Designing a minibinder against aminopeptidase N

The chemical problem at this site is how to cover a surface made mostly of loops, where charged side chains lie among prolines, leucines and aromatic rings. A binder has to cover the greasy patches while accommodating the polar groups between them. The target is aminopeptidase N from Gammaproteobacteria, and the binder is a helical protein of 64 residues.

Target sequence: MTQQPQAKYRHDYRAADYTITDIDLTFDLDATKTQVTAVSNIVRQGEAGAPLHLDGEDLTLVSIAVNGSAWPHYRQEDGALILEQVPDAFTLTIVNEISPATNTALEGLYQSGEALCTQCEAEGFHHITWYLDRPDVLARFTTKVIADKSKYPYLLANGNRIAEGDLENGRHWVQWQDPFPKPCYLFCAGGG

Starting binder: GSVVEELLEEFREFLKEQGWEDSPDSEYFEEIAKQMLENAAKEKSEELARKLLKRYMRWIERLR

Backbone model:
Amino acid sequence: MTQQPQAKYRHDYRAADYTITDIDLTFDLDATKTQVTAVSNIVRQGEAGAPLHLDGEDLTLVSIAVNGSAWPHYRQEDGALILEQVPDAFTLTIVNEISPATNTALEGLYQSGEALCTQCEAEGFHHITWYLDRPDVLARFTTKVIADKSKYPYLLANGNRIAEGDLENGRHWVQWQDPFPKPCYLFCAGGG
Amino acid sequence: GSVVEELLEEFREFLKEQGWEDSPDSEYFEEIAKQMLENAAKEKSEELARKLLKRYMRWIERLR
Repeated sequence: MTQQPQAKYRHDYRAADYTITDIDLTFDLDATKTQVTAVSNIVRQGEAGAPLHLDGEDLTLVSIAVNGSAWPHYRQEDGALILEQVPDAFTLTIVNEISPATNTALEGLYQSGEALCTQCEAEGFHHITWYLDRPDVLARFTTKVIADKSKYPYLLANGNRIAEGDLENGRHWVQWQDPFPKPCYLFCAGGG
Repeated sequence: GSVVEELLEEFREFLKEQGWEDSPDSEYFEEIAKQMLENAAKEKSEELARKLLKRYMRWIERLR
């Protein structure tokens, strides 16, 4: 019995208009310019036509694609990336850049000594890439980490190591898969 | 298992104490909590289950 015009606090909450069921992350690690590619499977659970509001802070946008096609219907606002006219179920690809070495807030990916580490709890993941940074969004994470092997011989993330390899120019990669859906604040990755 | 059922019952009581019992959103909260607890059970981690639930309850407390 809290129905009042100013008591809309109880009626302002609702499930997010979209959820994310799977995300495939690729980190091309570099202390000053790490490129992140996030490929997310997104499903609408709210009203048809609702825009997709993604949280994000201190991110440099490189590109956005929906179902493999460059997506022009978006805008960046303070703390958010907003996509319009998206399908009710789709694959979203965002490529962005971050700078671990200048991350003094220690949210998201940051440099600690010679290592690169993450801090995503409580709401640090949206300092890595645009996402629905809320605990009721539970997704399966697959994470590929790429780096210079001499600087970062150990590449880690949540889950099981499912693949690895060497690349030219002294680089290497490891791919991890966490088979259990989780909120993004549990995400960990790094190089050391 | 029985740990999942016990924690979910604690969560239902939390929702009642917070005033969500009569809200249409209470079913949604329970569905998410159940998913969290079932995932933690598959990992055989009661500590993960309690962490997920505690964080979720804290988040719900901030809703208006």

All structures and effects on binding described here come from computer prediction, not from laboratory tests. Each round mutates the baseline, the best binder so far, and is compared with it.

1. Q: With glutamate in place of Tyr28 and leucine in place of Phe29, both in helix 2, is binding predicted to be better or worse? A: Far worse, so the baseline stays. Tyr28 rests against the target's Ala15 and Asp136 and hydrogen-bonds to the latter, while Phe29 meets the target's Tyr13. The variant cannot be placed reliably. Losing both rings and bringing an acid near Asp136 are plausible causes.

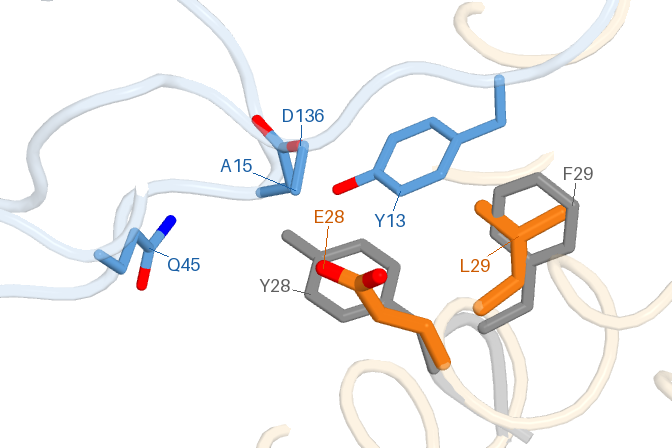
Glutamate in place of Tyr28 and leucine in place of Phe29 near the target's Tyr13, Ala15 and Asp136, with old side chains gray, new ones orange and target residues blue. Only one of the repeated predictions is pictured each time, with dashes for its possible hydrogen bonds; the description keeps to bonds found in a majority of the models.

2. Q: Any predicted binding penalty from glutamate in place of Gln18 (helix 1) and serine in place of Arg55 (helix 3)? A: Yes, a large one, and both are dropped. Arg55 lies against the target's Tyr185 and Glu121, forming a salt bridge with the acid. Serine keeps only Tyr185 and may cover too little surface. Position 18 has no lasting contact either way.

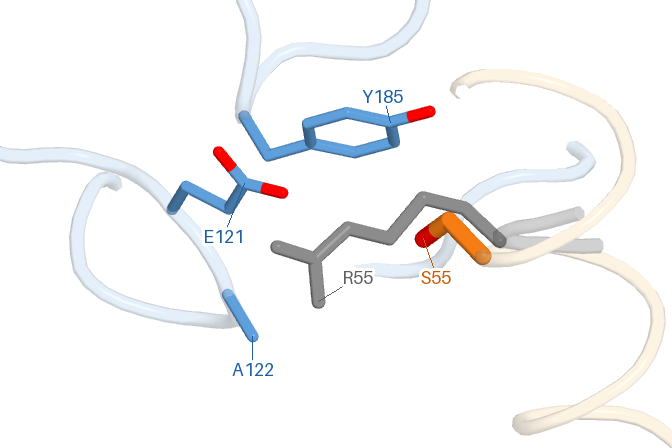
Serine in place of Arg55, with the target's Glu121, Ala122 and Tyr185.

3. Q: Do tyrosine in place of Ile32 (helix 2) and tryptophan in place of Leu52 (helix 3) tend to improve or spoil predicted binding? A: They spoil it badly, and the baseline stands. Ile32 sits against the target's Asp136, and Leu52 against its Pro183. No dependable binding arrangement emerges for the variant, perhaps because one or both rings are too bulky.

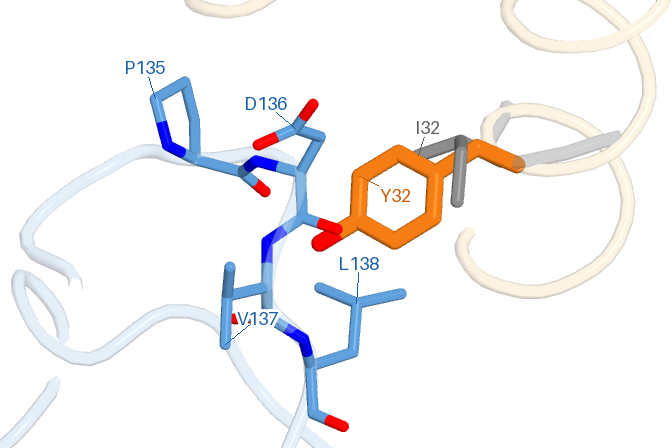
Tyrosine in place of Ile32, laid onto the earlier design's pose, with the target's Pro135, Asp136 and Leu138.

4. Q: True or false: arginine in place of Glu6 (helix 1) and histidine in place of Arg55 strengthen predicted binding. A: True, and this becomes the baseline. Histidine gives up the salt bridge to the target's Glu121, keeps Tyr185 and adds Pro135. A compact ring may suit these two cyclic side chains. Position 6 stays out of steady contact, but could still contribute.

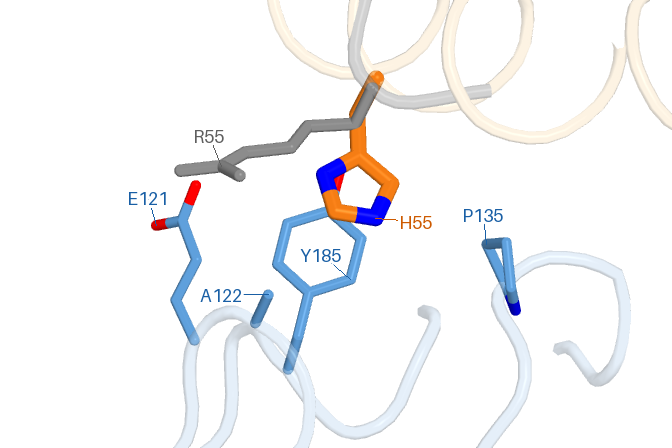
Histidine in place of Arg55, with the target's Glu121, Pro135 and Tyr185.

5. Q: Is binding expected to be better or worse with arginine in place of Gln35 and serine in place of Asn39 (helix 2), plus methionine in place of Leu52? A: Neither; it is about the same, so the baseline stays. Gln35 only grazes the target's Leu138, whereas arginine lies against it and hydrogen-bonds to its backbone. Serine keeps the backbone hydrogen bond to the target's Pro181 but loses the packing there. Methionine extends from the target's Pro183 to Leu186. Gains and losses may cancel.

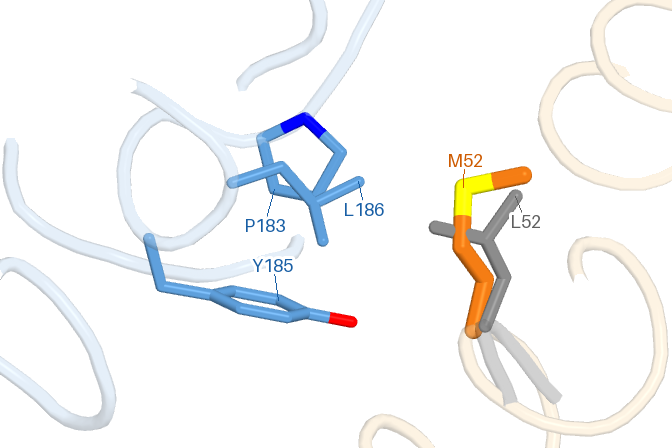
Methionine in place of Leu52, with the target's Pro183, Tyr185 and Leu186.

6. Q: Any computed penalty from valine in place of both Phe29 and His55? A: Yes, a penalty, and neither is kept. Val29 still meets the target's Tyr13, but Val55 retains Tyr185 without Pro135. The binder shifts: Trp20 and Ser23 find the target's His11, and Ser23 also its Tyr9, while Tyr28 loses Asp136. The smaller side chains seem to seat the binder less well.

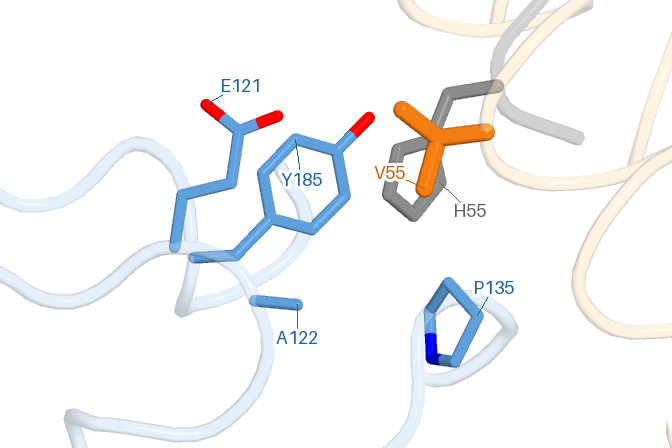
Valine in place of His55, with the target's Pro135 and Tyr185.

7. Q: Do arginine in place of Gln35, serine in place of Asn39 and glutamine in place of Lys42, all in helix 2, tend to improve or spoil modelled binding? A: They improve it, and all three enter the baseline. Arg35 and Ser39 behave as in round 5. Lys42 has no steady partner in the outgoing baseline, whereas glutamine settles against the target's Phe180. A neutral amide may suit that ring, though this variant also differs from round 5 in keeping Leu52.

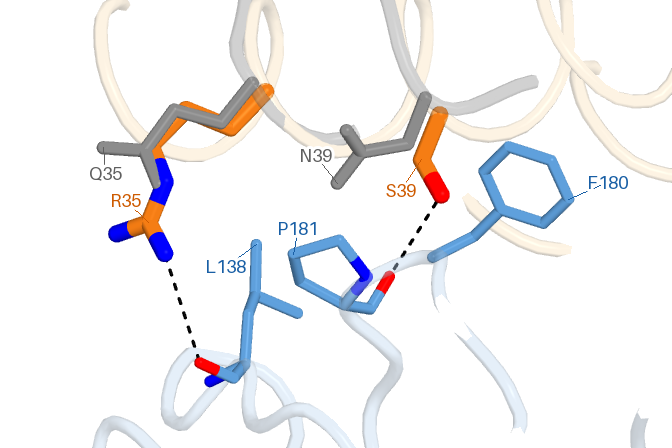
Serine in place of Asn39 and arginine in place of Gln35, with the target's Leu138, Phe180 and Pro181.

8. Q: True or false: arginine in place of both Lys51 and Lys54, in helix 3, strengthens predicted binding. A: False; it gets weaker, and the lysines stay. Either residue at 51 forms a salt bridge with the target's Glu121, and neither at 54 makes steady contact. The contacts do not explain the decline.

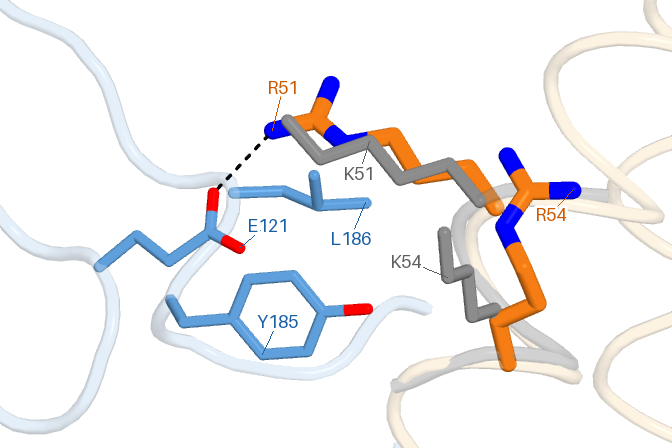
Arginine in place of Lys51 and Lys54, with the target's Glu121, Tyr185 and Leu186.

9. Q: With phenylalanine in place of Tyr28 and arginine in place of Phe29, is binding predicted to be better or worse? A: Far worse, with no reliable placement, so the baseline holds. Phenylalanine lacks the hydroxyl that Tyr28 offers the target's Asp136. Phe29 touches the target's Arg14 in this baseline, so an arginine there might be repelled. Either mutation could be responsible.

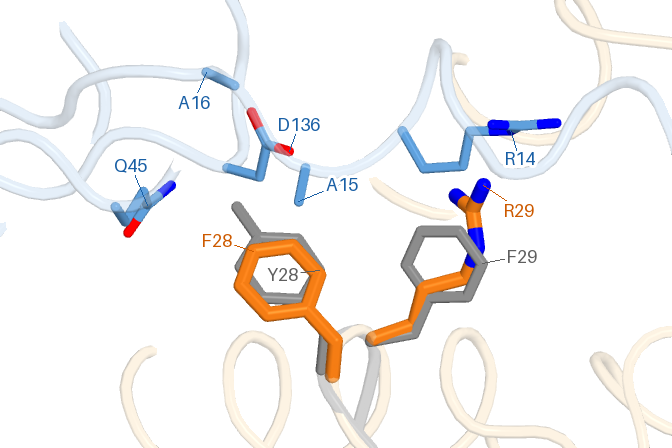
Phenylalanine in place of Tyr28 and arginine in place of Phe29, with the target's Arg14, Ala15 and Asp136.

10. Q: Any predicted penalty from proline in place of Glu27 (helix 2) and methionine in place of Leu52? A: None; it is a bonus, and both are carried forward. Flexible methionine keeps the target's Pro183 and adds Leu186, while the binder's Glu43 gains a salt bridge to the target's Lys182. Position 27 has no steady contact before or after, though proline might stiffen the early part of the helix. Methionine also appears in the unchanged outcome of round 5, so it cannot take sole credit.

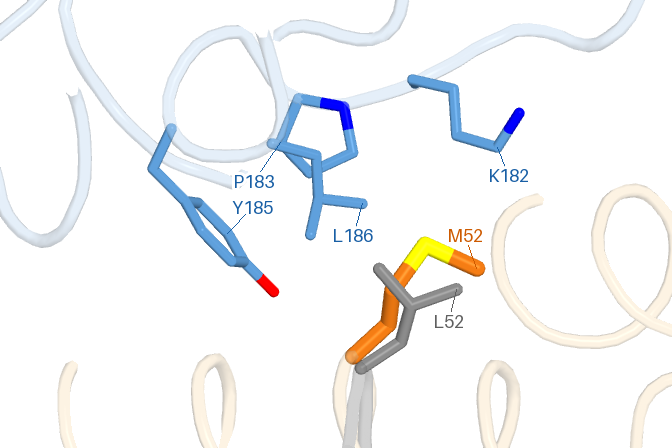
Methionine in place of Leu52, with the target's Lys182, Pro183 and Leu186.

11. Q: Do glutamine in place of Arg35, phenylalanine in place of Met52 and serine in place of His55 tend to improve or spoil predicted binding? A: They spoil it severely, and none is kept. The baseline residues cover the target's Leu138 (Arg35), Pro183 and Leu186 (Met52), and Pro135 and Tyr185 (His55). The variant finds no trustworthy position. As in round 3, a ring at 52 may crowd the interface, while serine at 55 may underfill it.

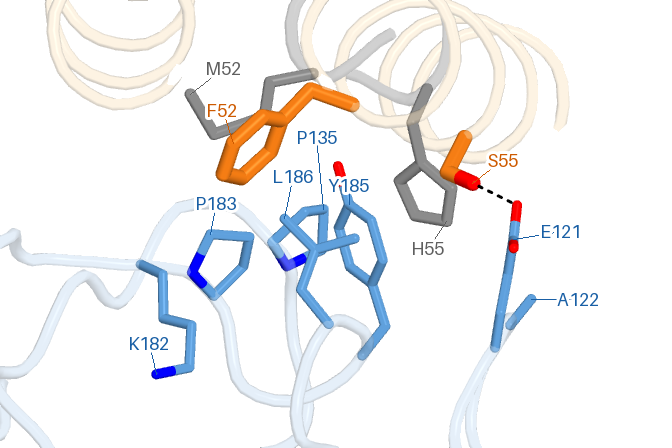
Phenylalanine in place of Met52 and serine in place of His55, with the target's Pro135, Pro183, Tyr185 and Leu186.

12. Q: True or false: threonine in place of Arg35, with valine in place of both Ile60 (helix 3) and Leu63 (the tail), strengthens computed binding. A: False; it weakens, and the baseline stays. Threonine still meets the target's Leu138, and position 60 still only brushes its Arg10. Val63 keeps the target's Tyr13 but loses Leu63's backbone hydrogen bond to Arg10, and the binder's Asp25 lets go of Tyr13. Shorter side chains may loosen this end of the interface.

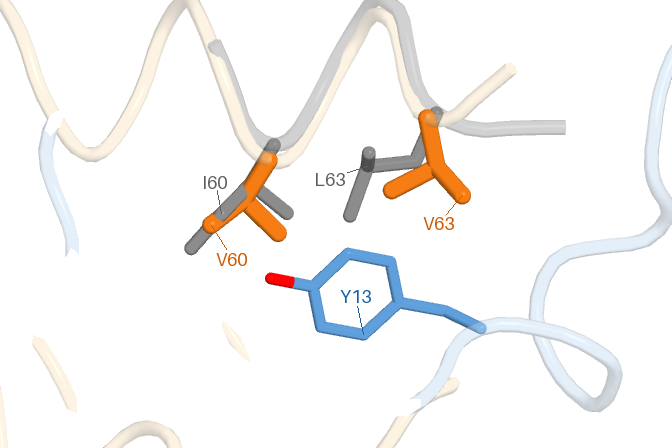
Valine in place of Leu63 and Ile60, with the target's Tyr13.

13. Q: Is binding expected to be better or worse with lysine in place of Asp25 and aspartate in place of Ser39, both in helix 2? A: Far worse, and both are discarded. Lysine keeps contact with the target's Tyr13 and adds a hydrogen bond to its backbone. Aspartate, however, trades the target's Pro181 for Phe180. Unlike serine or asparagine, a carboxylate cannot donate a hydrogen bond to a backbone carbonyl, which may explain the loss. The binder's Glu43 and Lys51 also lose the target's Lys182 and Leu186, respectively.

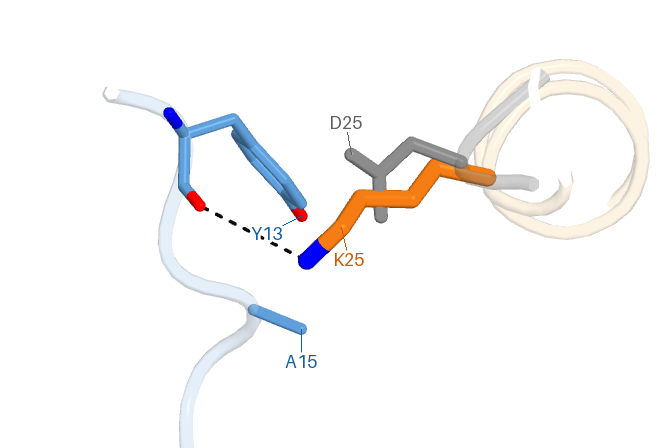
Lysine in place of Asp25, with the target's Tyr13 and Ala15.

14. Q: Any modelled penalty from isoleucine in place of both Lys51 and His55? A: Yes, a heavy one, so the baseline remains. Lys51 pairs with the target's Glu121 and lies along Leu186; isoleucine holds neither. Ile55 keeps the target's Tyr185 but not Pro135. The binder moves, and its Glu43 salt bridge breaks. Greasy side chains seem to be poor substitutes for this charge and ring.

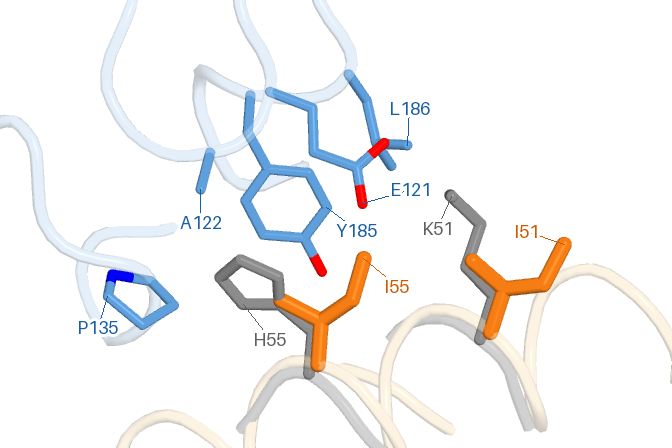
Isoleucine in place of His55 and Lys51, with the target's Glu121, Pro135, Tyr185 and Leu186.

15. Q: Do asparagine in place of Gln18 and glutamate in place of Arg35 tend to improve or spoil predicted binding? A: They spoil it greatly and are dropped. In this baseline Gln18 makes a backbone hydrogen bond with the target's Arg10. Asparagine loses it, the binder's Trp20 also leaves Arg10, and the Glu43 salt bridge disappears. Glu35 still touches the target's Leu138, but its charge may be unwelcome in the neighborhood of the target's Asp136.

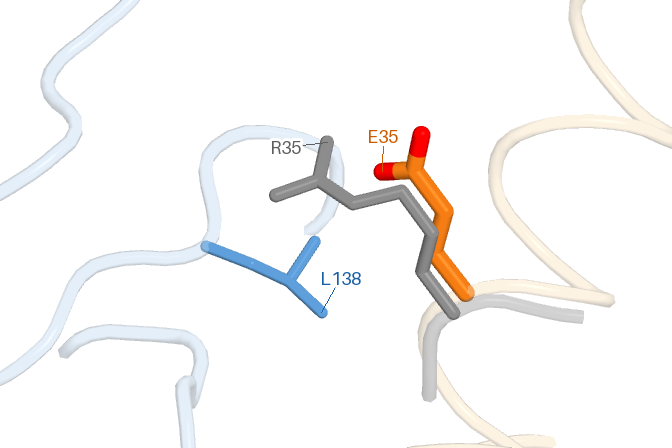
Glutamate in place of Arg35, with the target's Leu138.

16. Q: True or false: leucine in place of Tyr28 and glutamate in place of Lys51 strengthen predicted binding. A: False; it is much weaker, and the baseline stays. Leucine keeps the target's Tyr13 and Ala15 but loses Asp136, hydrogen bond included. Glu51 merely skims the target's Tyr185, giving up Leu186 and the salt bridge to Glu121, which probably now repels it. Both target acids lose a partner.

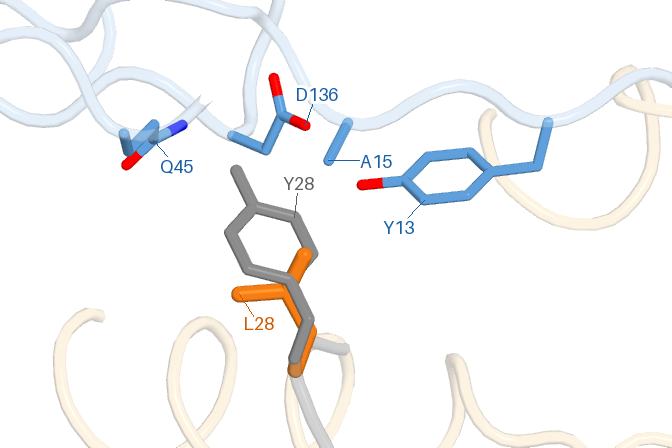
Leucine in place of Tyr28, with the target's Tyr13, Ala15 and Asp136.

17. Q: With asparagine in place of Met36 and isoleucine in place of Glu43, both in helix 2, is binding predicted to be better or worse? A: Far worse, and neither is adopted. Met36 rests on the target's Leu138, whereas short, polar asparagine only grazes it, Pro135 and Pro183. Isoleucine keeps the target's Phe180 and removes a like charge near Asp178, but forfeits the Lys182 salt bridge. The binder's Arg62 gains a salt bridge to the target's Glu123, while Lys51 loses Leu186 and Tyr56 loses Asp136. The losses apparently dominate.

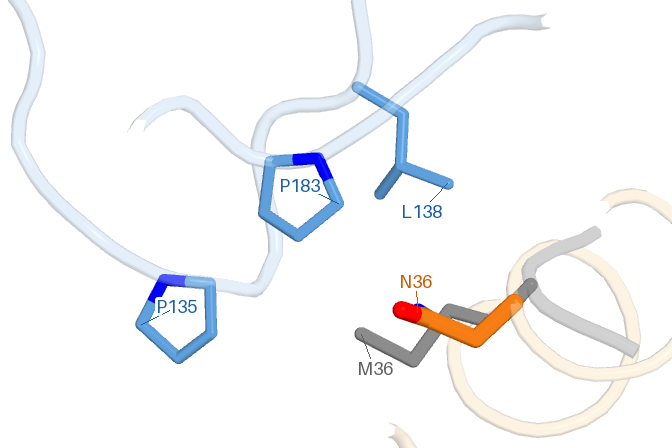
Asparagine in place of Met36, with the target's Pro135, Leu138 and Pro183.

The best design is the baseline from round 10, which has a confidently modelled interface and is predicted to bind far better than the starting binder. It carries forward Arg6, Pro27, Arg35, Ser39, Gln42, Met52 and His55.

Final binder: GSVVERLLEEFREFLKEQGWEDSPDSPYFEEIAKRMLESAAQEKSEELARKMLKHYMRWIERLR

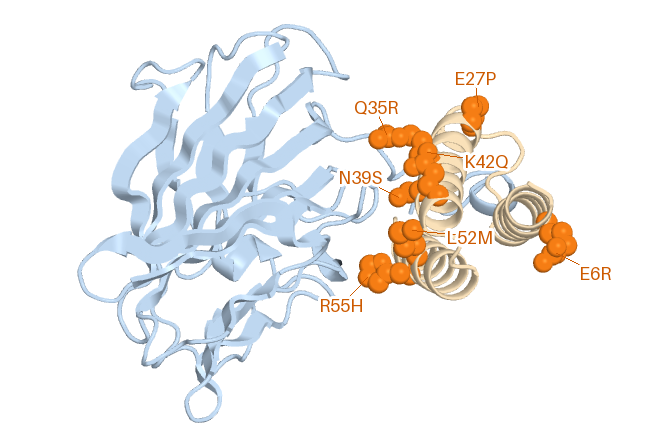
The whole final complex, with the target pale blue, the binder pale orange and side chains that differ from the start as orange spheres.

What does this target want from a binder? Because mutations were always tried in groups, each preference is an inference. The predictions favor an aromatic cluster of binder residues Trp20, Tyr28, Phe29, Tyr56 and Trp59 across the target's Tyr13 and its loop around Pro135, with Tyr28's hydroxyl serving Asp136. The binder's Gln18 and Leu63 hold the target's Arg10 through backbone hydrogen bonds.

Along helix 2, they favor an aliphatic residue at 32, the long side chains of Arg35 and Met36 against the target's Leu138, a hydrogen-bond donor at 39 for its Pro181, neutral glutamine at 42 for Phe180, and an acid at 43 for Lys182. Along helix 3, they favor lysine at 51 for the target's Glu121, a flexible hydrophobic residue at 52 over Pro183 and Leu186, and histidine at 55 against Pro135 and Tyr185.

The predictions argue against bulky rings at binder positions 32 and 52, acids at 28, 35, 39 and 51, a short polar residue at 36, and serine or branched aliphatic residues at 55.